User: Which surface does this minibinder cover on transposase helper protein B from Betaproteobacteria?

The target sequence, possibly one domain of the protein: MYGNDRRLRVWLEEQDRSYVLAIARTQHLWRETMRQQRARAIAQEIPDSGWQRLSAGDGAKGPRLYDWAFVPMLSWMTSQQRGLLVRRSLGEDRELAYYAVYAPFGTALPELVRVAGRRWAIEEGFEASKQLVGLDHYEVRSWTG

The starting binder, 63 residues long: MEYYHLLPTIKLLSGKEFVPAVTTDNLQEVIDNAKDMLEEADKVTIESMDGKALRIVSKRVKQ

Computed backbone of the complex, before any changes:
């Protein structure tokens, strides 16, 4: 998961780039009280009133309902809000997913949910995306990792 | 972690830009995810961490 790499999050924040990145439940985050906690521990402290039922978007798999919560994290000396976004399954397992967030102050929960909850579809037959409107350059082959 | 050479960025219709929750460094999968995001986004930019590879995916005319 890209979000588990703190170097990536720091690098994005240094460029003042907003993100919603999946993280493991064991990932440590800094609370506004200067306390460091694992994402799961933070989620366990969310009151029932902190959850909002929202659709995870209109992706290829259709709308899916989950409970969502956002917990502000320590954002000292940053231009944007750090936070923990948590998705809770409505099924009997109440499965949780966790996201590290860096977003403009005042960003609404549904907006974050759209970024986190978008489903991705795979389309075959595009080697260079030459059928896409406004896309006419292919740069993958010039990049080697 | 060691394979985050590709960095997608979506621009929502609100004008806000985010790096979304992508769990793979497979370029084809990133491109396919980007196409799906265009329902709520103006465009998606895919770049390499070293600044060389850029891919822009914009809304396609109705198929």
């Amino acid at each position: 998961m890209y979000g588990n790499d703190r170097r990536l999050r720091v690098w994005l924040e240094e460029q003042d780039r907003s993100y919603v990145l999946a993280i493991a439940r064991t990932q440590h985050l800094w609370r506004e009280t200067m306390r460091q906690q694992r994402a799961r521990a933070i989620a366990q402290e969310i009151p029932d009133s902190g959850w909002q039922r929202l659709s995870a978007g209109d992706g290829a798999k259709g709308p899916r309902l989950y409970d969502w919560a956002f917990v502000p994290m320590l954002s000292w000396m940053t231009s944007q809000q750090r936070g923990l976004l948590v998705r809770r399954s409505l099924g009997e397992d109440r499965e949780l997913a966790y996201y590290a967030v860096y977003a403009p102050f005042g960003t609404a929960l549904p907006e974050l949910v759209r970024v986190a909850g978008r489903r991705w579809a795979i389309e075959e037959g595009f080697e260079a995306s030459k059928q896409l409107v406004g896309l006419d350059h292919y740069e993958v082959r010039s990049w080697t990792g | 972690m060691e394979y985050y050479h590709l960095l997608p960025t979506i621009k929502l219709l609100s004008g806000k830009e985010f790096v979304p929750a992508v769990t793979t460094d497979n370029l084809q999968e990133v491109i396919d995810n980007a196409k799906d995001m265009l329902e709520e986004a103006d465009k998606v930019t895919i770049e390499s961490m070293d600044g060389k590879a850029l891919r822009i995916v914009s809304k396609r005319v109705k198929q």

Reply: It covers a target strand around Y19 and V20, the nearby helix bearing E111 and V115, and a loop containing R118 and W120. The binder's second strand pairs with the target strand, while its helix lies against the loop. Every structure and outcome discussed here is computed, not measured.

User: What does the binder mutation K16R do?

Reply: K16, on the second strand, rests against target P104 and forms a salt bridge with E111. The variant ranks worse than the start, and the model cannot place it reliably. Arginine keeps the charge, so its bulkier tip may be the problem.

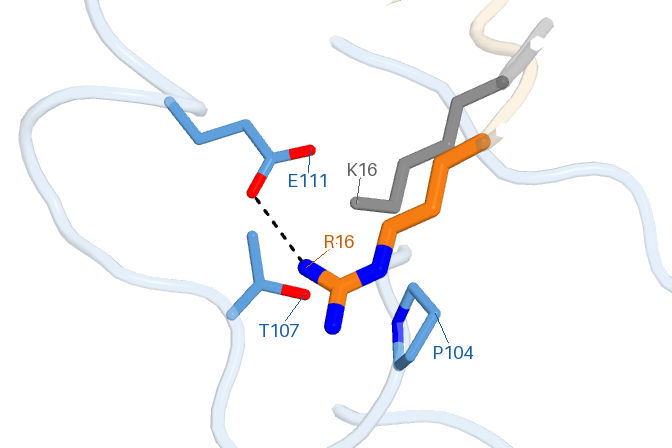
K16R near target P104, T107 and E111, with the old side chain gray, the new one orange and target residues blue. Here and below, any dashes link polar atoms that lie close in one sampled model; only those that persist from model to model count as bonds in the text.

User: What about V19L with E39P?

Reply: V19 touches target L12 and Y19 and makes backbone hydrogen bonds with S18 and V20; E39, in the helix, grazes target R118. The pair is predicted to destabilize the complex, and no dependable pose emerges. Leucine favors strands less than valine does, and proline disrupts helices, so either could be responsible.

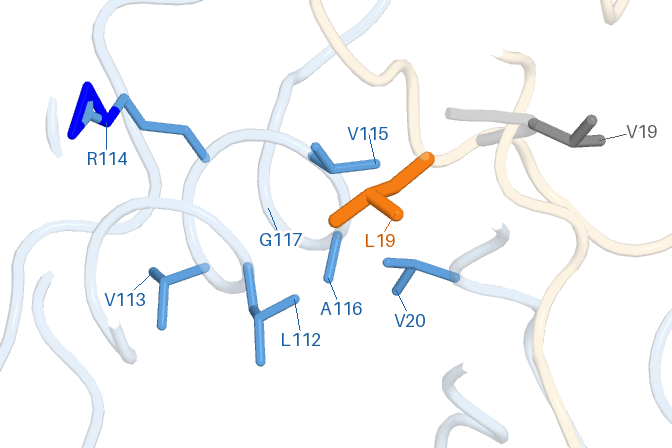
V19L overlaid on the earlier pose, near target V20 and V115.

User: And Y4F with H5E?

Reply: On the first strand, Y4 contacts target Y2, D5 and L8 and hydrogen-bonds to D5, while H5 has no lasting partner. The variant is inferior to the start by the score, with its placement uncertain. Losing the tyrosine hydroxyl may cost that bond, though the glutamate could also contribute.

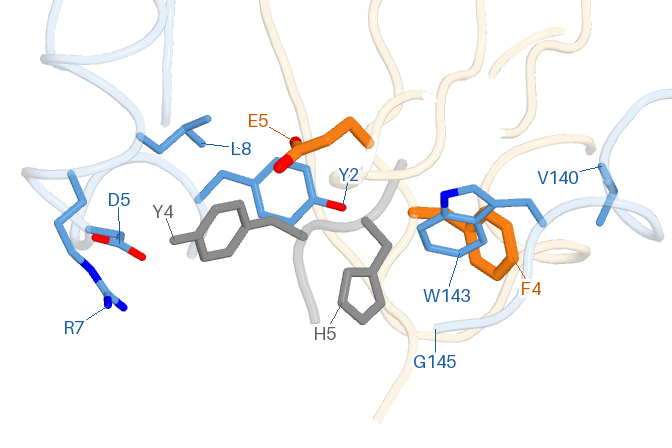
Y4F and H5E overlaid on the earlier pose, near target Y2, D5 and L8.

User: How do L7Y and S58L fare?

Reply: L7, on the first strand, lies against target W11, and loop residue S58 brushes target V133 and G134. This variant is less likely to bind, by the model. No clear pose results; tyrosine might crowd W11, but the two effects cannot be separated.

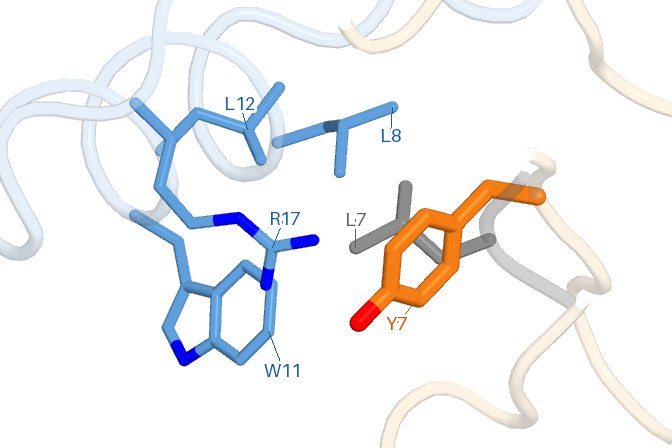
L7Y overlaid on the earlier pose, near target L8, W11, L12 and R17.

User: What happens with D32T and A34P?

Reply: Both sit in the helix, where D32 has no consistent target contact and A34 just reaches target W120. The variant ranks worse and lacks a reliable pose. Proline cannot donate a backbone hydrogen bond, so a distorted helix is a plausible cause.

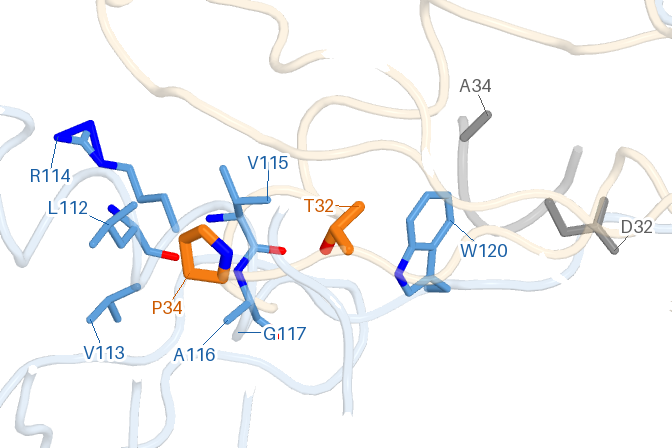
D32T and A34P overlaid on the earlier pose, near target V115 and W120.

User: And D36E with A53I?

Reply: D36, in the helix, hydrogen-bonds through its backbone to target R118, and loop residue A53 touches target W143. The modelled interaction gets much stronger, making this the best design so far, and both mutations carry forward. The binder shifts: E36 forms a salt bridge with R118, I53 has no persistent contact, and binder V30 meets target W120. Glutamate's extra reach may allow the charge pairing, though neither mutation is tested alone.

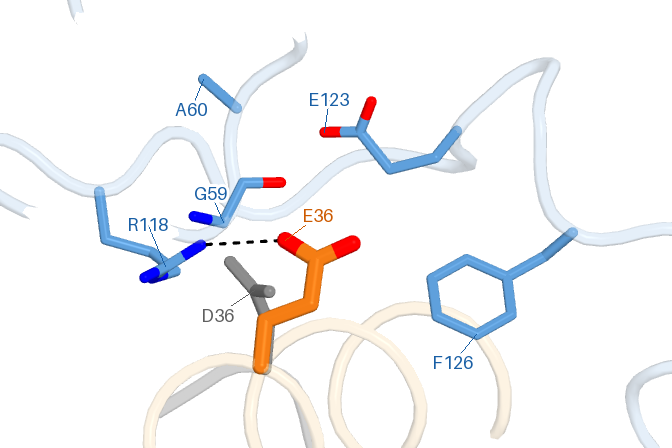
D36E near target R118, with the old binder overlaid on the new pose.

User: From there, what do P20F and E36K do?

Reply: P20, in the loop after the second strand, touches target W120, while E36 pairs with target R118. The variant ranks worse than the best design so far. F20 contacts target V115 and W120, but K36 makes only a backbone hydrogen bond to R118. In the shifted pose, binder V19 gains target R17, and binder A21 leaves target V20 and L21. Trading a salt bridge for like charges may explain the decline.

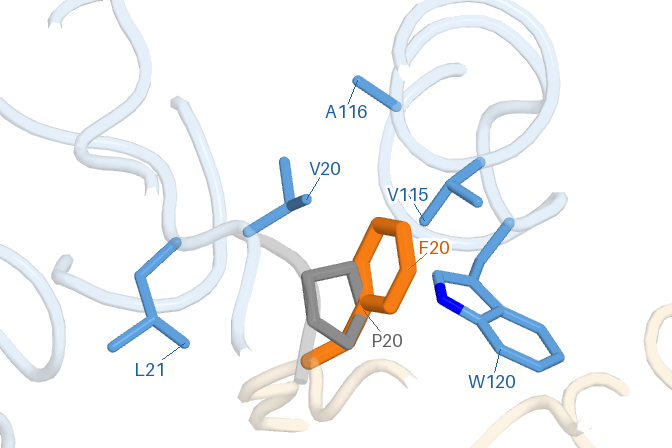
P20F near target V20, L21, V115 and W120.

User: What about E47R alone?

Reply: E47, on the fourth strand, forms a salt bridge with target R17. The mutation is predicted to destabilize the complex greatly, leaving no trustworthy pose. Reversing the charge probably turns attraction into repulsion.

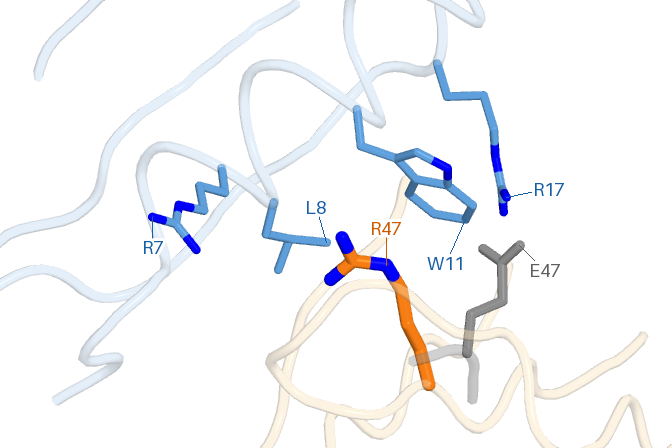
E47R near target W11 and R17.

User: And A21Y with Q28K?

Reply: Loop residue A21 shares a backbone hydrogen bond with target V20 and touches L21 and A22; Q28, in the helix, skims target Q131. The variant is far inferior by the score, and its position is unresolved. Tyrosine may be too large so near the target backbone, although Q28K could contribute.

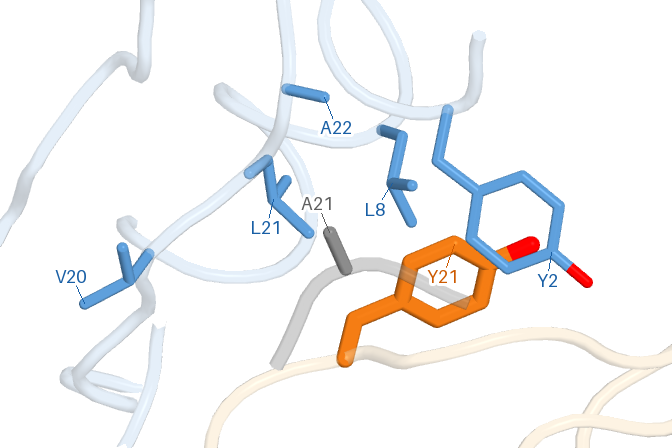
A21Y overlaid on the earlier pose, near target V20, L21 and A22.

User: How does L6S fare?

Reply: In the best design so far, L6 on the first strand only grazes target Y2. The variant ranks far worse, with no convincing placement. So slight a contact hardly explains this; perhaps leucine supports the binder's own fold.

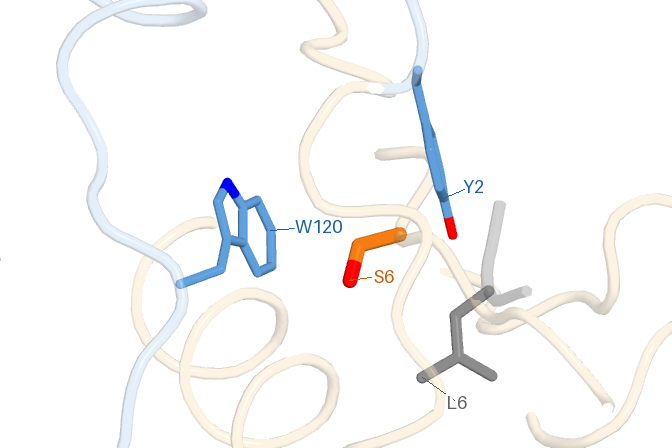
L6S overlaid on the earlier pose, near target Y2 and W120.

User: What do V19Y and N33I do?

Reply: V19 pairs with the target strand and touches target L12 and Y19, while N33, in the helix, rests on target W120. The modelled interaction gets much weaker. Binder Y19 now touches target R17 and keeps the backbone bond to S18 but not V20, and I33 meets target I122. The shifted binder gains contacts with target L8, W11 and R118, but its T9 and A21 lose their hydrogen bonds. The bulky ring may pry the paired strands apart, though N33I is not ruled out.

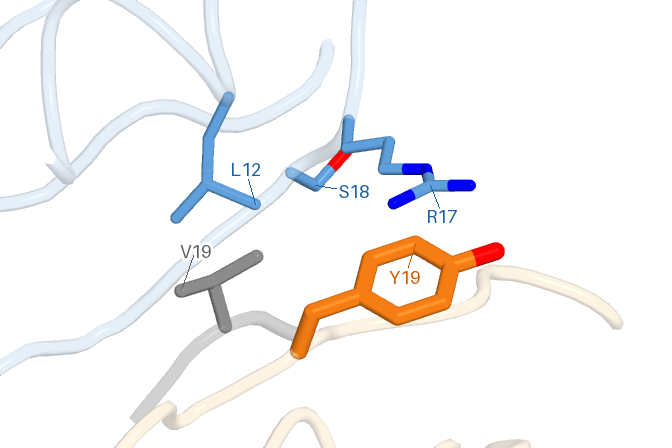
V19Y near target L12, R17 and S18, with the old binder overlaid on the new pose.

User: And K16I?

Reply: K16 now lies against target P104 and T107 and still pairs with E111. By the model, the variant is far less likely to bind, and it has no settled pose. Isoleucine cannot form the salt bridge. Since arginine also ranks worse, the site seems to favor both lysine's charge and its slim shape.

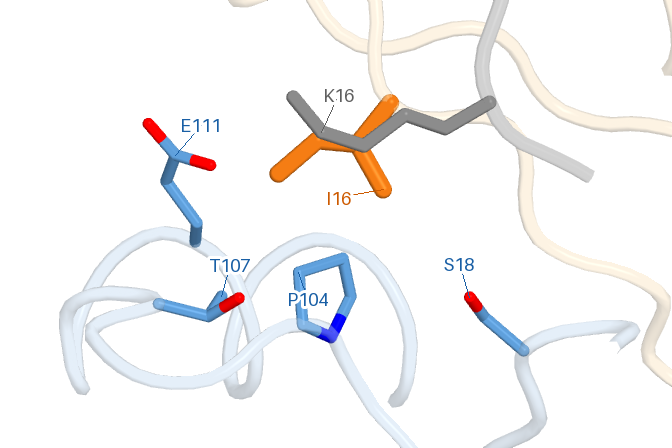
K16I near target P104, T107 and E111.

User: What about M49S?

Reply: M49, in a loop, lightly touches target L8 and W11. The variant ranks far worse and cannot be placed with confidence. Serine may leave this nonpolar patch uncovered, though such light contacts do not explain the size of the drop.

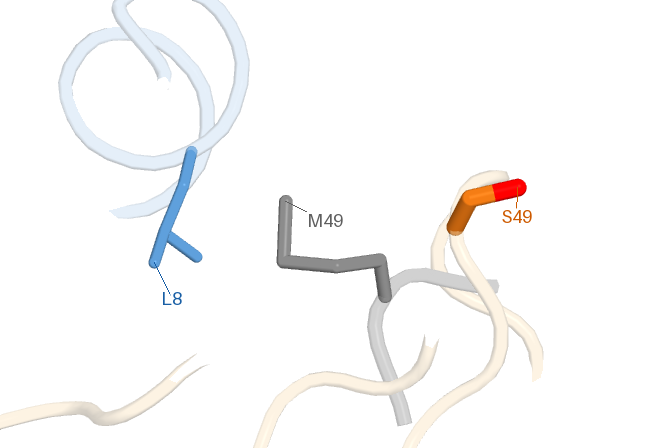
M49S near target L8.

User: What happens with F18K and R60E?

Reply: F18, on the second strand, nestles among target S18, Y19, V20, A103, L112 and V115; loop residue R60 brushes target D136. The pair is predicted to destabilize the complex severely, and no reliable pose appears. Burying lysine in a mostly hydrophobic pocket is probably costly, and E60 might also repel D136.

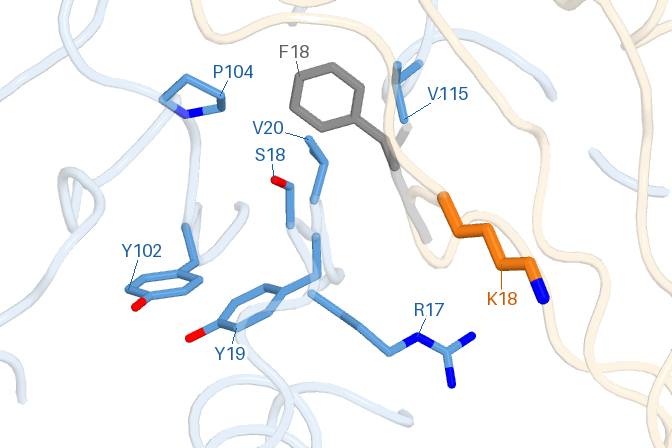
F18K overlaid on the earlier pose, near target S18, Y19, V20 and V115.

User: And H5F?

Reply: H5, on the first strand, now makes glancing contact with target Y2. The variant is far inferior by the score, with an uncertain pose. The contacts offer no clear reason.

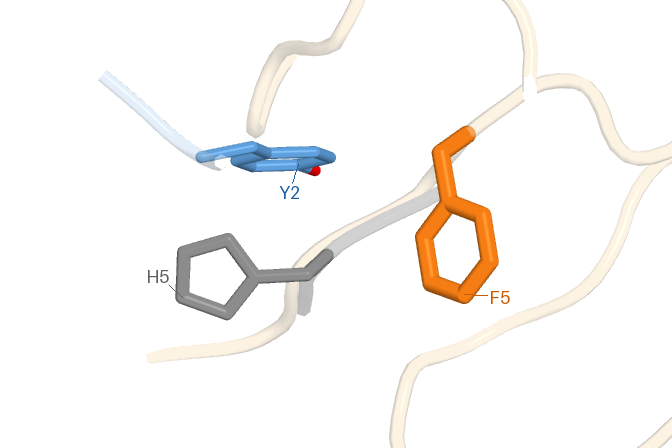
H5F overlaid on the earlier pose, near target Y2.

User: How do E47K and R60M fare?

Reply: E47 pairs with target R17, and R60 scarcely reaches target D136. The modelled interaction gets much weaker, without a dependable pose. R60M may contribute, but the result echoes E47R and suggests that a positive charge is unwelcome opposite R17.

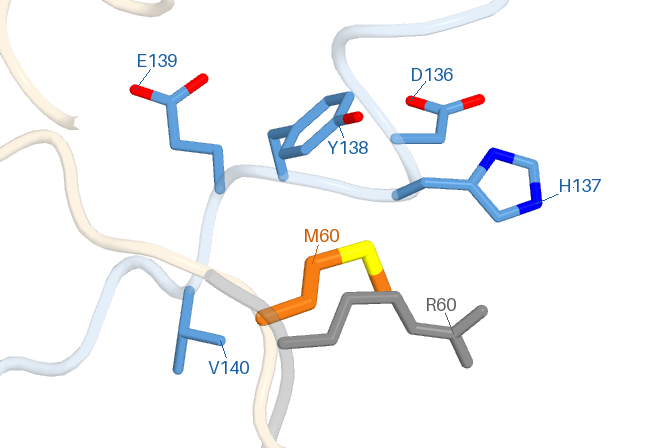
R60M overlaid on the earlier pose, near target D136 and Y138.

User: What about E17D with V30F?

Reply: E17, on the second strand, skims target S18, while V30, in the helix, presses on target W120. The variant ranks far worse, and its placement is unclear. Phenylalanine could crowd W120, or aspartate, a poor strand former, could loosen the strand pairing.

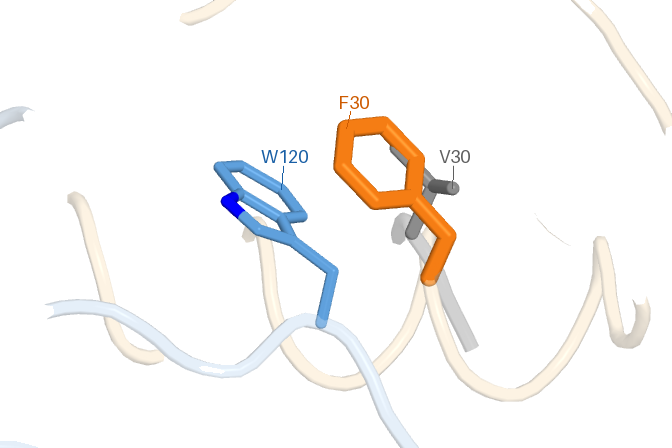
V30F overlaid on the earlier pose, near target W120.

User: And S58I alone?

Reply: S58 sits in a loop, now without a regular target contact. The variant is much less likely to bind, by the model. I58 finds no steady partner either, yet the binder moves: its D50 gains target Y138, its A21 loses target V20 and L21, and its E29 loses target I122. The effect is presumably indirect, perhaps through the loop's shape.

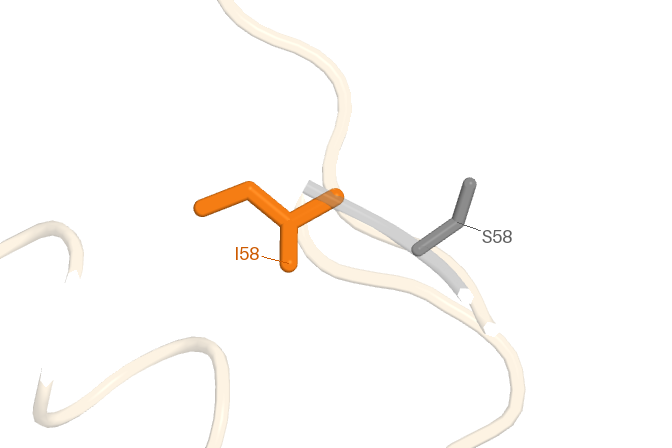
S58I with the old binder overlaid on the new pose and no target residue close enough to draw.

User: What does P20K do?

Reply: P20 rests against target W120, just past the paired strand. The mutation is predicted to stabilize the complex and is kept. K20 lies along target V115 and W120 and hydrogen-bonds to the V115 backbone. As the pose shifts, binder V19 gains target R17, binder F18 loses target V20, and binder A21 loses target V20 and L21.

Lysine's carbon chain probably supplies packing while its amine reaches a backbone carbonyl. Phenylalanine here touches the same two residues without that bond, but it comes with E36K, so the comparison is imperfect.

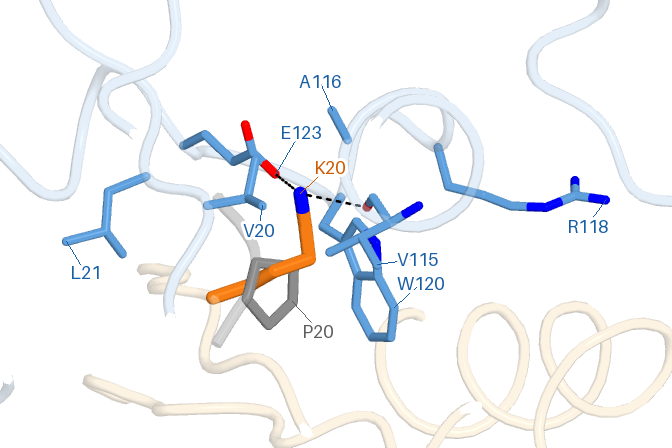
P20K near target V115 and W120, with the old binder overlaid on the new pose.

User: Which design is best overall?

Reply: The one carrying P20K, D36E and A53I, which ranks far better than the start and has a confidently predicted interface.

Its sequence: MEYYHLLPTIKLLSGKEFVKAVTTDNLQEVIDNAKEMLEEADKVTIESMDGKILRIVSKRVKQ

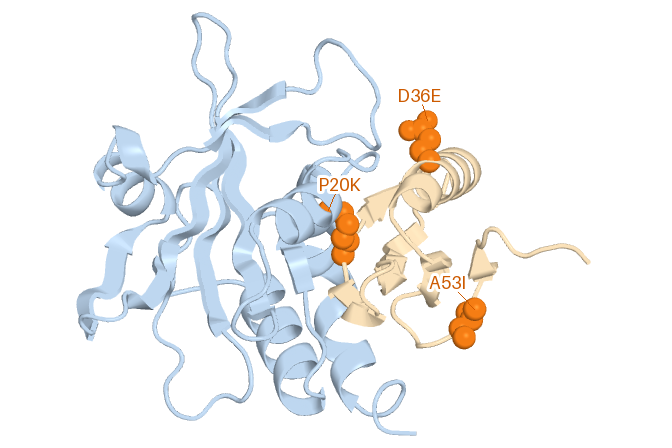
The final complex, with the target pale blue, the binder pale orange and side chains that differ from the start as orange spheres.

User: What does this target want from a binder?

Reply: The predictions favor a strand that pairs with target S18 and V20, with a compact valine at binder position 19 and an aromatic F18 against target A103, L112 and V115. Binder V22, V30, N33, A34 and M37 surround target W120 with modestly sized, mostly nonpolar side chains, while the long K20 adds packing and a hydrogen bond.

Around that center, they favor complementary charges: binder K16 opposite target E111, and binder glutamates 36, 40 and 47 opposite target R118, R114 and R17, respectively.

They disfavor reversing the charge at 47 or replacing K16 with arginine or isoleucine. Less certainly, because those mutations come in pairs, they disfavor lysine at 18 or 36, prolines in the helix, and large rings at 7, 19, 21 or 30. They also favor keeping binder H5, L6, M49 and S58, so little contact with the target does not make a position free to change.